Designing a nanobody against a bacterial polymerase beta nucleotidyltransferase domain-containing protein

Target sequence: MQFSTYVLDESLKKKRVEKEKLRKHALKKLDTILSEMSQIIFFKDAYIFGSITKPHQFTEESDVDIAFLGLDDKDFFKAMSFISGQLERDVDIIQIENHRLSEKVVKEGIKWTRKY

Starting nanobody, numbered sequentially rather than by an antibody scheme: QVQLVETGGGLVQAGGSLRLSCAASGSTFSILFVGWFRQAPGKEREFVATINWRRGYTYYADSVKGRFTISRDNGKNMVYLQMHSLKPEDTAIYYCAAIVRRRGLGPGANQYWGQGTQVTVSS

Predicted starting complex, target first:
């Protein structure tokens, strides 16, 4: 195979690698944000779900989806403000106790556990 | 930028009802959540209710659950707080607040607040 004949294939592979770099960077940033949030807002567990958890499906336009266990209703607005203010993306937050899809999210999501 | 204006406050007898309105203007496509807070004289501001702008999910403080209802009309860029069974303890300045998505800006203020509307519940 000649290098010049497959230049388009190499460009597509580079774009896939850059997408995965974006996804992994966002996950790492979210881990930092949740760690900082856990110091000022109580929650038992968090589950990251949606496209950010799936290889090659996360883009610059993708939302971040997070489900919380044990996040008090009174803290919900504060939590949303904290996360969205640092993440610079659309964020969708649900409480596991109040969502019909919670079993699927818990089973298939990436678990983040509060550290003491 | 987003601007928020509250209306509908006033004086009402205990057991009565009021409906507060919050009109949003500006970059309203960037709104993620809208909430109501209140502050009584000499007390800290406390959470009342919030609504997810796109999905309509609602969240309430325990002290108002069952008595207050938050709702939205995205076509009119309005959020409402319907208050029933009002008590003197509900007397406060009520504030509307929005959380927005901020692209291209660093971490910081992503909240916008209205000027507040006074609710007074007499015995």
């Amino acid at each position: 195979m000649q290098f010049s004949t497959y230049v388009l294939d190499e460009s597509l592979k580079k774009k896939r690698v850059e997408k995965e770099k974006l996804r992994k960077h966002a996950l790492k940033k979210l881990d930092t944000i949740l760690s900082e949030m856990s110091q000022i807002i109580f929650f038992k567990d968090a589950y990251i779900f949606g496209s950010i958890t799936k290889p090659h499906q996360f883009t610059e336009e993708s939302d971040v989806d997070i489900a919380f266990l044990g996040l008090d209703d009174k803290d919900f607005f504060k939590a949303m403000s904290f996360i969205s203010g640092q993440l610079e993306r659309d964020v969708d937050i649900i409480q596991i106790e109040n969502h019909r899809l919670s079993e699927k999210v818990v089973k298939e999501g990436i678990k983040w556990t509060r550290k003491y | 930028q987003v601007q928020l204006v509250e209306t509908g406050g006033g004086l009402v007898q205990a057991g009565g009802s009021l409906r507060l309105s919050c009109a949003a203007s500006g970059s309203t496509f960037s709104i993620l959540f809208v909430g109501w807070f209140r502050q009584a004289p000499g007390k800290e501001r406390e959470f009342v209710a919030t609504i997810n702008w796109r999905r309509g999910y609602t969240y309430y403080a325990d002290s108002v659950k069952g008595r207050f209802t938050i709702s939205r009309d995205n076509g009119k860029n309005m959020v409402y707080l319907q208050m029933h069974s009002l008590k003197p303890e509900d007397t406060a300045i009520y504030y509307c607040a929005a959380i927005v998505r901020r692209r291209g800006l660093g971490p910081g203020a992503n909240q916008y607040w209205g000027q507040g509307t006074q609710v007074t519940v007499s015995s």

All structures and binding outcomes here are computed predictions, with no measurements behind them.

Step 1. R54M/Y57W, in the binder's CDR2, was predicted to impair binding. R54 had formed a salt bridge with target D63, while Y57 had no steady partner. Methionine cannot pair with a carboxylate as arginine does, which may have mattered, but the variant could not be placed reliably on the target. The starting design remained the parent sequence, the one on which new changes were made.

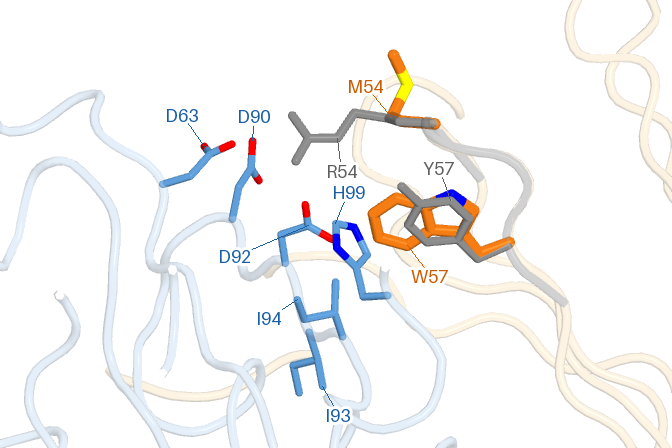
Binder changes R54M/Y57W are laid onto the parent's pose near target D63, D90 and D92, with old side chains gray, new ones orange and target residues blue. These views use one predicted model apiece and draw its polar contacts as dashes; only those that persist from model to model count as bonds in the text.

Step 2. The CDR3 pair L105G/Q111D scored below the parent sequence. Binder L105 had only grazed target E88, whereas Q111 had rested against target S81. No dependable pose emerged, so a more flexible loop and the shorter reach of aspartate were only possible explanations.

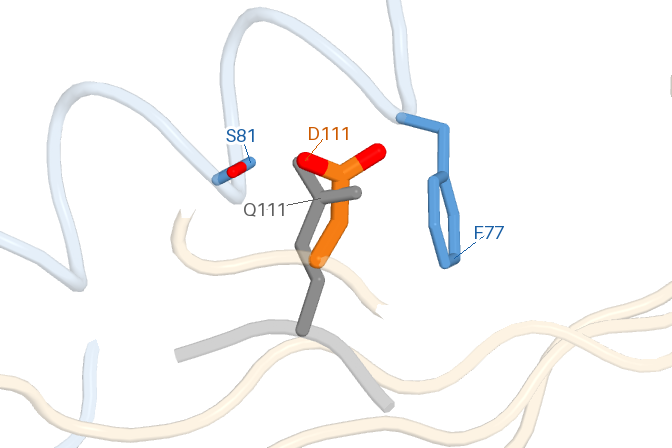
Binder change Q111D is shown with target F77 and S81.

Step 3. At the same positions, L105I/Q111R was also predicted to impair binding, and its placement was uncertain. Isoleucine preserved the hydrophobic character of position 105. Arginine put a long, positive side chain where glutamine had met target S81, and may have suited a helix bearing target K78 poorly.

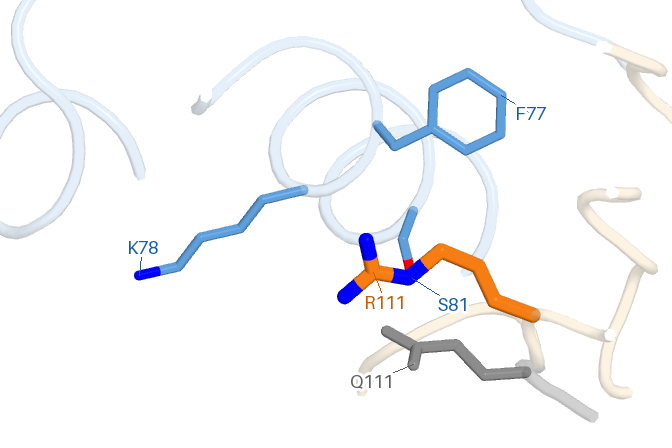
Binder change Q111R appears beside target F77, K78 and S81.

Step 4. R54S/I99P scored below the parent sequence. Besides removing the arginine that paired with target D63, it replaced a CDR3 isoleucine that had packed against target F77, M80 and S81. Proline restricts the backbone and would probably cover this largely hydrophobic patch less well, although no reliable structure confirmed that.

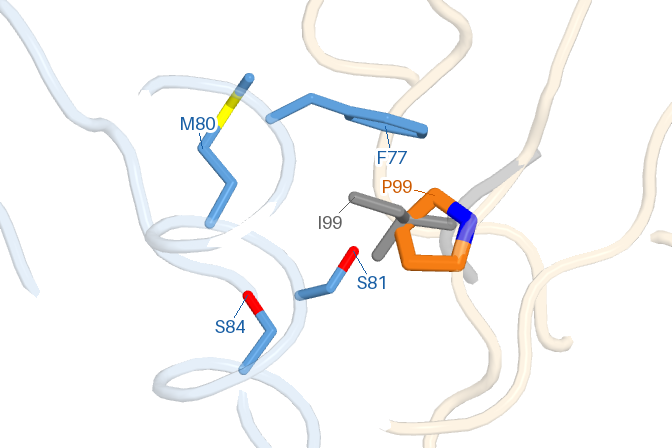
Binder change I99P is drawn with target F77, M80, S81 and S84.

Step 5. Predicted binding fell with R54P/Q111L. The binder gave up the charge facing target D63 and the polar amide beside target S81, and no longer settled into a convincing pose. Either loss, or proline's constraint on CDR2, could have been responsible.

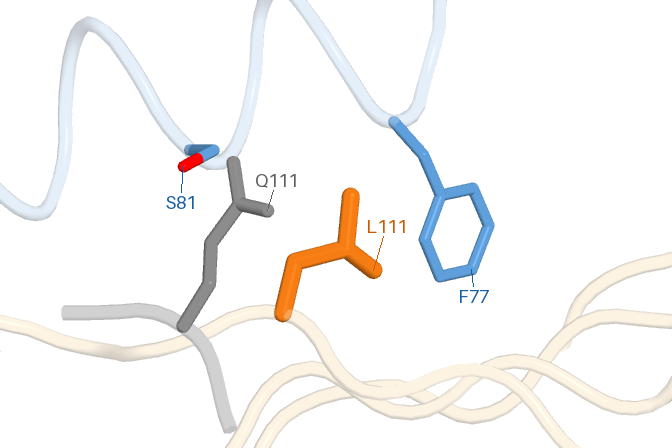
Target F77 and S81 are shown next to binder change Q111L.

Step 6. G35D/L105G scored far below the parent sequence. Binder G35, in CDR1, had lightly touched target F77, as L105 had target E88. Glycine has no side chain, so even a faint contact can mark a spot with little spare room. Aspartate may have forced a charge against the aromatic ring, but the new contacts could not be established.

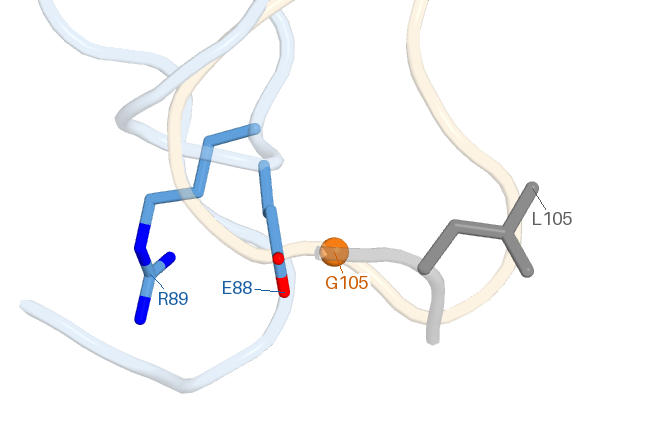
Binder change L105G is laid onto the parent's pose near target E88 and R89.

Step 7. G35N/G106L was predicted to impair binding. The two binder glycines had made glancing contacts with target F77 and G85, respectively, and the variant had no trustworthy pose. Asparagine is neutral, so any difficulty at position 35 plausibly involved size and not just charge.

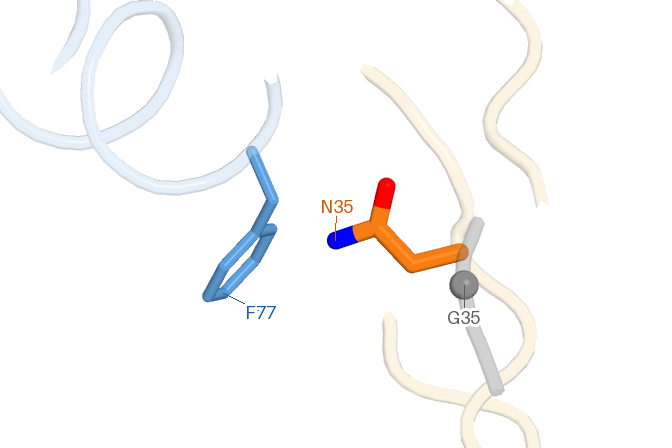
Binder change G35N is shown beside target F77.

Step 8. F33W/R54Q scored about level with the parent sequence and was not kept. Tryptophan at binder position 33 lay against target M80, as phenylalanine had. Q54 lost the salt bridge to target D63 and merely brushed target D90. That bridge therefore seemed dispensable in this setting, unless the larger ring compensated for it.

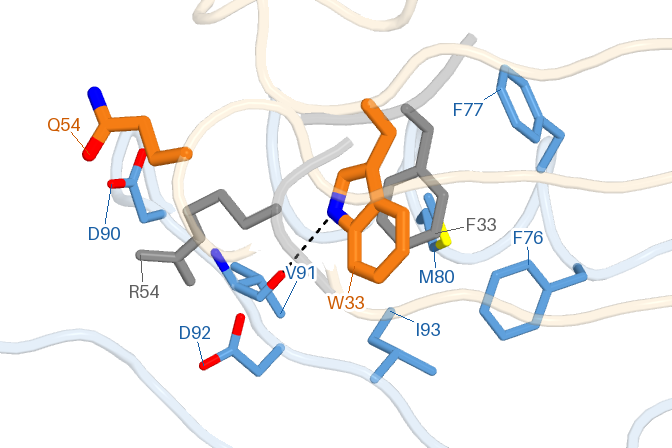
Binder changes F33W/R54Q appear with target F76, F77, M80, D90 and D92.

Step 9. With I99D/G106Y, the design scored below the parent sequence. Binder I99 had covered target F77, M80 and S81, while G106 had scarcely reached target G85. Burying a carboxylate on a nonpolar patch costs it its water without supplying a partner, a plausible penalty here, though the pose was unresolved and the tyrosine may have contributed.

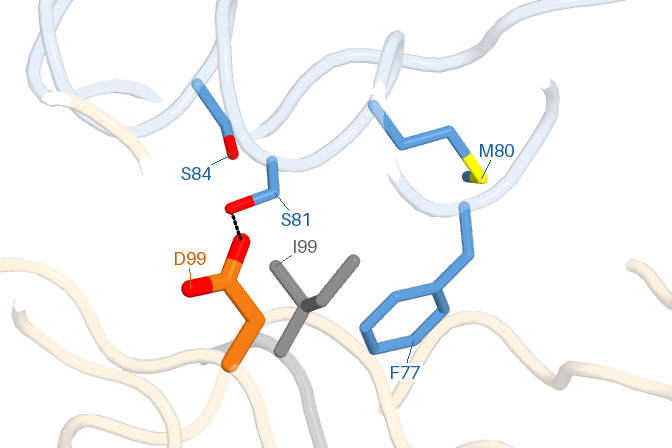
Binder change I99D is drawn among target F77, M80, S81 and S84.

Step 10. R101L/L105M left predicted binding essentially unchanged, and the parent sequence stayed. Binder position 101 traded a salt bridge with target D90 for packing against target E88 and R89, while position 105 lost its faint contact with E88. Long charged side chains have nonpolar stems, and leucine's contact with these may have offset the lost ion pair.

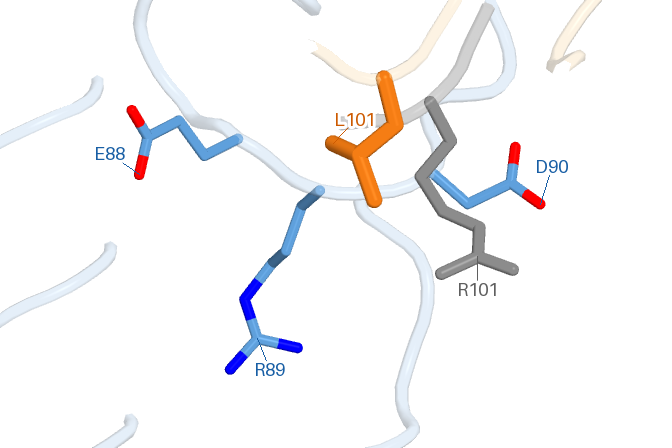
Binder change R101L is shown with target E88, R89 and D90.

Step 11. F33Q/Y59T was predicted to improve binding and became the parent sequence. Binder Q33 kept the contact with target M80 and added target F77. Y59 had packed against target F76 and Q95; the smaller T59 touched target D73 and F76 and hydrogen-bonded to Q95. Binder K65 gained a salt bridge with target D73, although binder D62 also came near that like charge. Slimmer side chains may have allowed a closer fit, but neither change was tested alone.

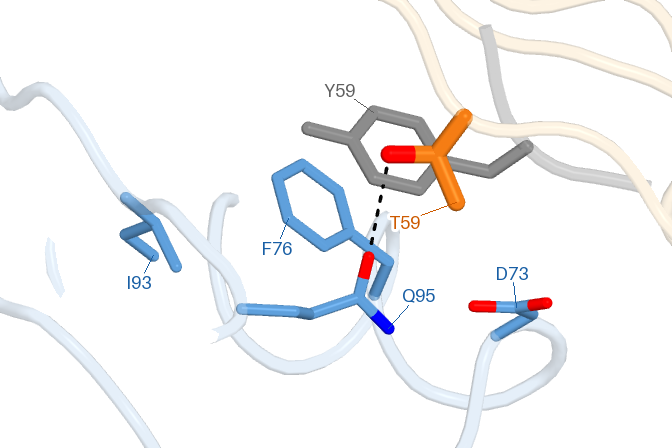
Binder change Y59T appears with target D73, F76, I93 and Q95.

Step 12. T59Y/N110T scored far below the new parent sequence. The restored tyrosine lay against target F76 and I93, without threonine's hydrogen bond to target Q95. Binder N110 had hydrogen-bonded to target S81 and S84, whereas T110 held no steady contact. The pose shifted: binder R55 and Y57 gained packing on target D63 and D92, but binder K65 lost its bridge to target D73 and binder P107 left target F82. The bulkier ring, the missing hydrogen bonds, or both may have driven the shift.

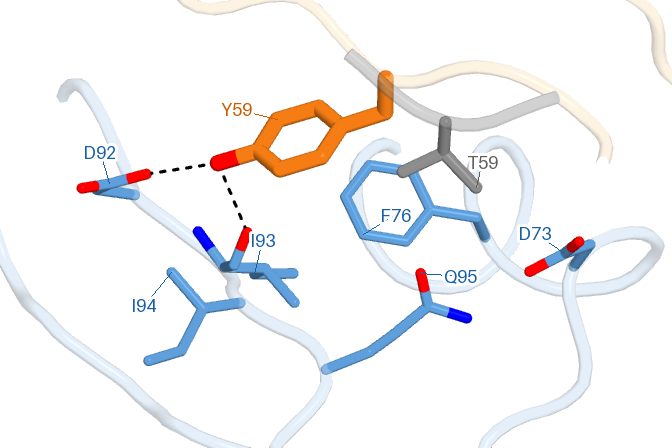
Binder change T59Y is drawn near target D73, F76, I93 and Q95.

Step 13. R54P/N110S was predicted to impair binding severely. In the parent sequence, binder R54 bridged target D63 and D90, and N110 engaged target S81, S84 and G85. Proline removed the charge and serine shortened the polar reach, perhaps weakening two separate patches together. No credible pose was obtained.

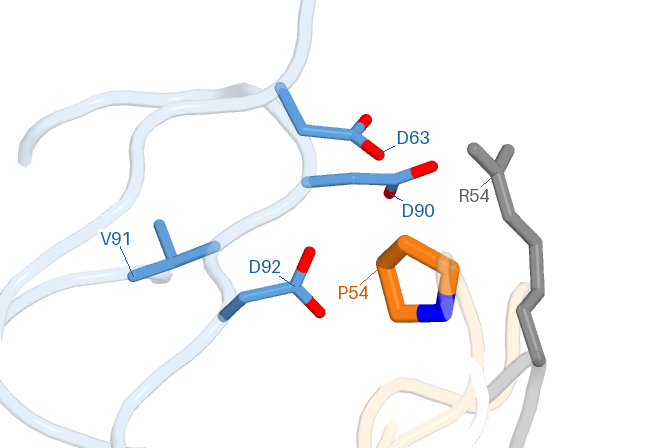
Binder change R54P is shown beside target D63, D90 and D92.

Step 14. A large drop in predicted binding followed G35F/N110Y. Aromatic rings replaced the binder's glycine next to target F77 and its compact asparagine on target S81, S84 and G85. Crowding against the helix was a reasonable inference, consistent with the earlier changes at position 35, but the complex was too uncertain to show it.

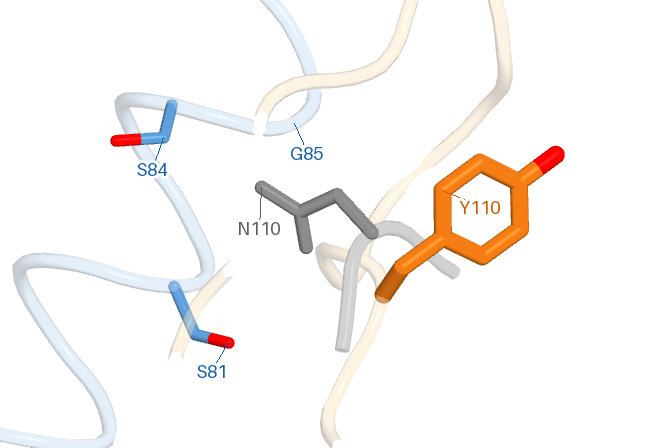
Target S81, S84 and G85 are drawn around binder change N110Y.

Step 15. L32K/V34T, in CDR1, scored below the parent sequence. Local contacts did not explain this: K32 packed against target D90 as leucine had, without forming a salt bridge, and position 34 still only skimmed target F77. Farther away, binder T59 lost its hydrogen bond to target Q95, binder N110 its bond to the target S81 backbone, and binder P107 its contact with target F82, suggesting an indirect effect.

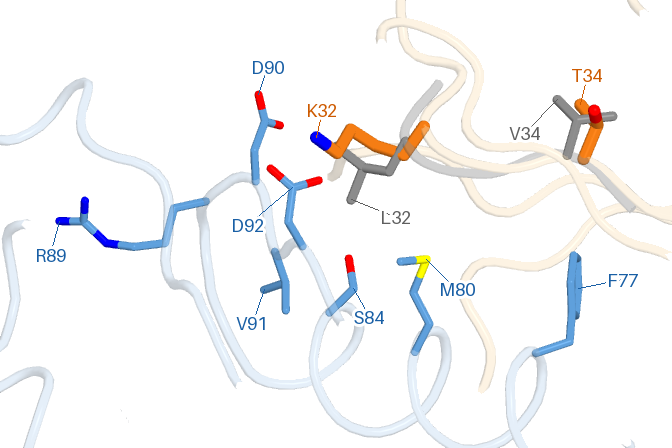
Binder changes L32K/V34T appear with target F77, M80 and D90.

Step 16. R55H/A97M was predicted to impair binding greatly. Binder R55 had formed salt bridges with target D63, D65 and D92, an acidic cluster that the shorter, mostly neutral histidine would probably serve poorly. Binder A97 had sat against target F77, where methionine may have been too large. The variant lacked a well-defined pose, and the two effects could not be separated.

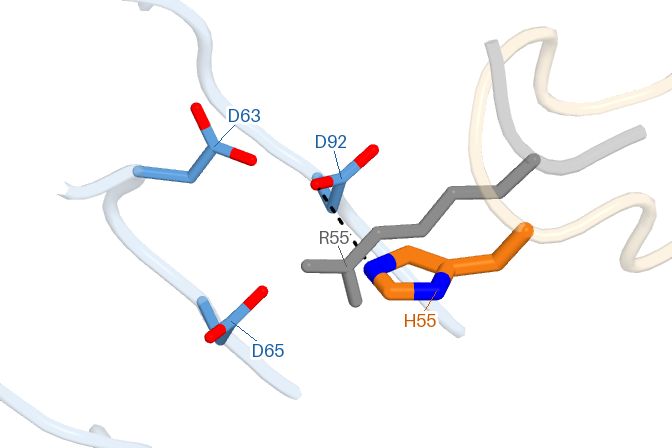
Binder change R55H is shown with target D63, D65 and D92.

Step 17. N110T/Q111E scored far above the parent sequence and replaced it. Binder T110 gave up asparagine's hydrogen bonds, while E111 kept glutamine's packing on target F77 and S81 and its hydrogen bond to S81, so local contacts did not explain the gain. Elsewhere, binder Q33 reached target F76, binder T50 reached target F77, and binder R101 bonded to the target L87 backbone. Links from binder N52, R55 and T59 to target D92, D63 and Q95, respectively, were lost. The interface may have resettled more favorably around the aromatic pair. N110T had also appeared in step 12, which showed how differently a change could fare in different company.

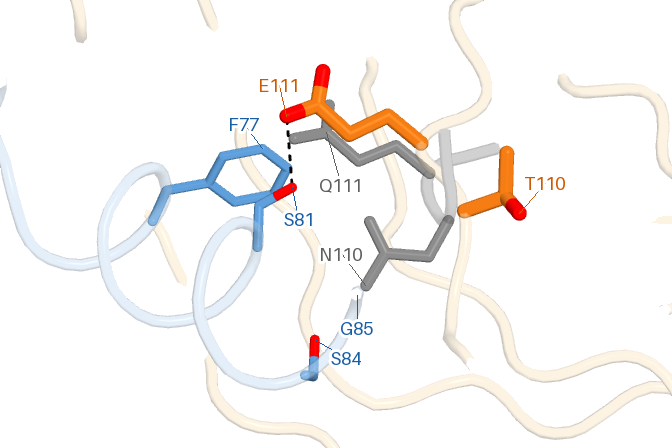
Binder changes N110T/Q111E are drawn with target F77, S81, S84 and G85.

Step 18. P107Y/G108N made no appreciable difference to predicted binding and was not carried forward. Binder Y107, like proline, only grazed target L87 and E88. N108 added a hydrogen bond to the target G85 backbone and packing on target G85 and Q86. Binder Y57 gained contact with target N98, while binder R101 lost its packing on target E88. The new contacts evidently brought no net benefit.

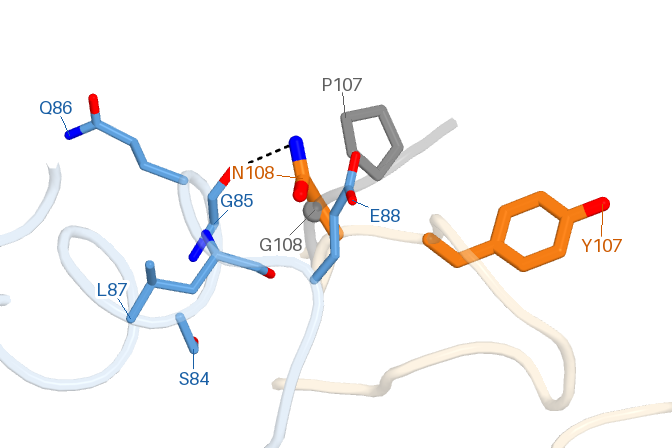
Binder changes P107Y/G108N appear along target S84, G85, Q86, L87 and E88.

Step 19. L32F/R55P scored far below the parent sequence. Binder F32 packed against target S84 and D90, which leucine had hardly touched, but P55 lost arginine's salt bridge and packing with target D92. Binder T50 also left target F76, and binder R101 lost its hydrogen bond to the target R89 backbone. Losing the charge or constraining CDR2 may have outweighed the added packing, though phenylalanine could also have contributed.

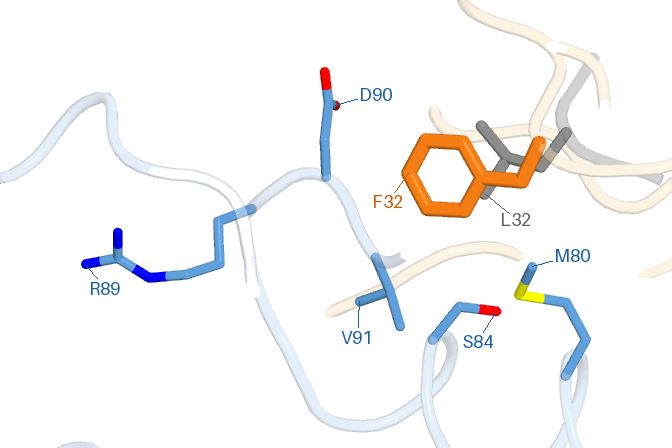
Binder change L32F is shown near target M80, S84 and D90.

The best design came from step 17. It carried F33Q/Y59T/N110T/Q111E, scored far above the starting nanobody and had a confidently predicted interface.

Final sequence: QVQLVETGGGLVQAGGSLRLSCAASGSTFSILQVGWFRQAPGKEREFVATINWRRGYTTYADSVKGRFTISRDNGKNMVYLQMHSLKPEDTAIYYCAAIVRRRGLGPGATEYWGQGTQVTVSS

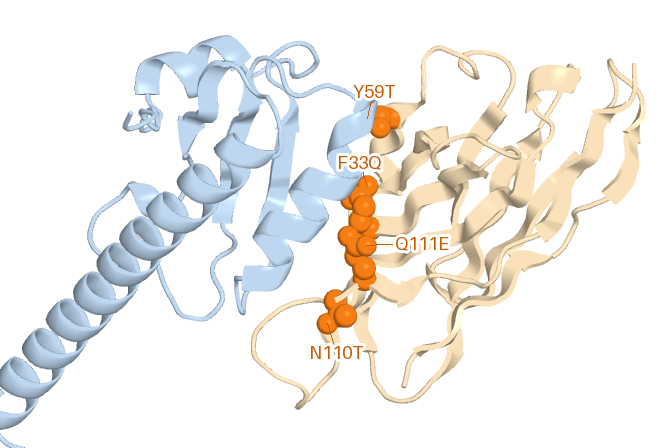
The whole final complex is shown with the target pale blue, the binder pale orange and the side chains that differ from the start as orange spheres.

The predictions favored a binder that fitted closely over target F76, F77 and M80. Binder Q33 and T50, hydrophobic F37 and I99, and small A97 covered this patch, while Y57 touched F76 and hydrogen-bonded to target Q95. Beside it, target D73 was met by the binder's aromatic F47, small polar T59 and positive K65.

At target D63 and D92, the favored design presented arginines at binder positions 54 and 55. Both variants lacking R55 scored far lower, whereas glutamine at 54 was tolerated alongside F33W. In CDR3, E111 offered packing and a hydrogen bond at target S81 and was favored together with T110, which itself made no steady contact. Binder A109 bonded backbone to backbone with target S84, and binder R101 reached the backbone of target L87 and R89, although leucine had been tolerated there in an earlier parent sequence.

The predictions argued against adding a side chain at binder G35, enlarging A97, putting aspartate or proline at I99, or placing proline at 54 or 55. Variants with aspartate, arginine or leucine at 111 also scored lower. Because all changes came in pairs, these preferences remained inferences, but together they favored snug, uncrowded packing on the target's aromatic helix, flanked by positive side chains facing its aspartates.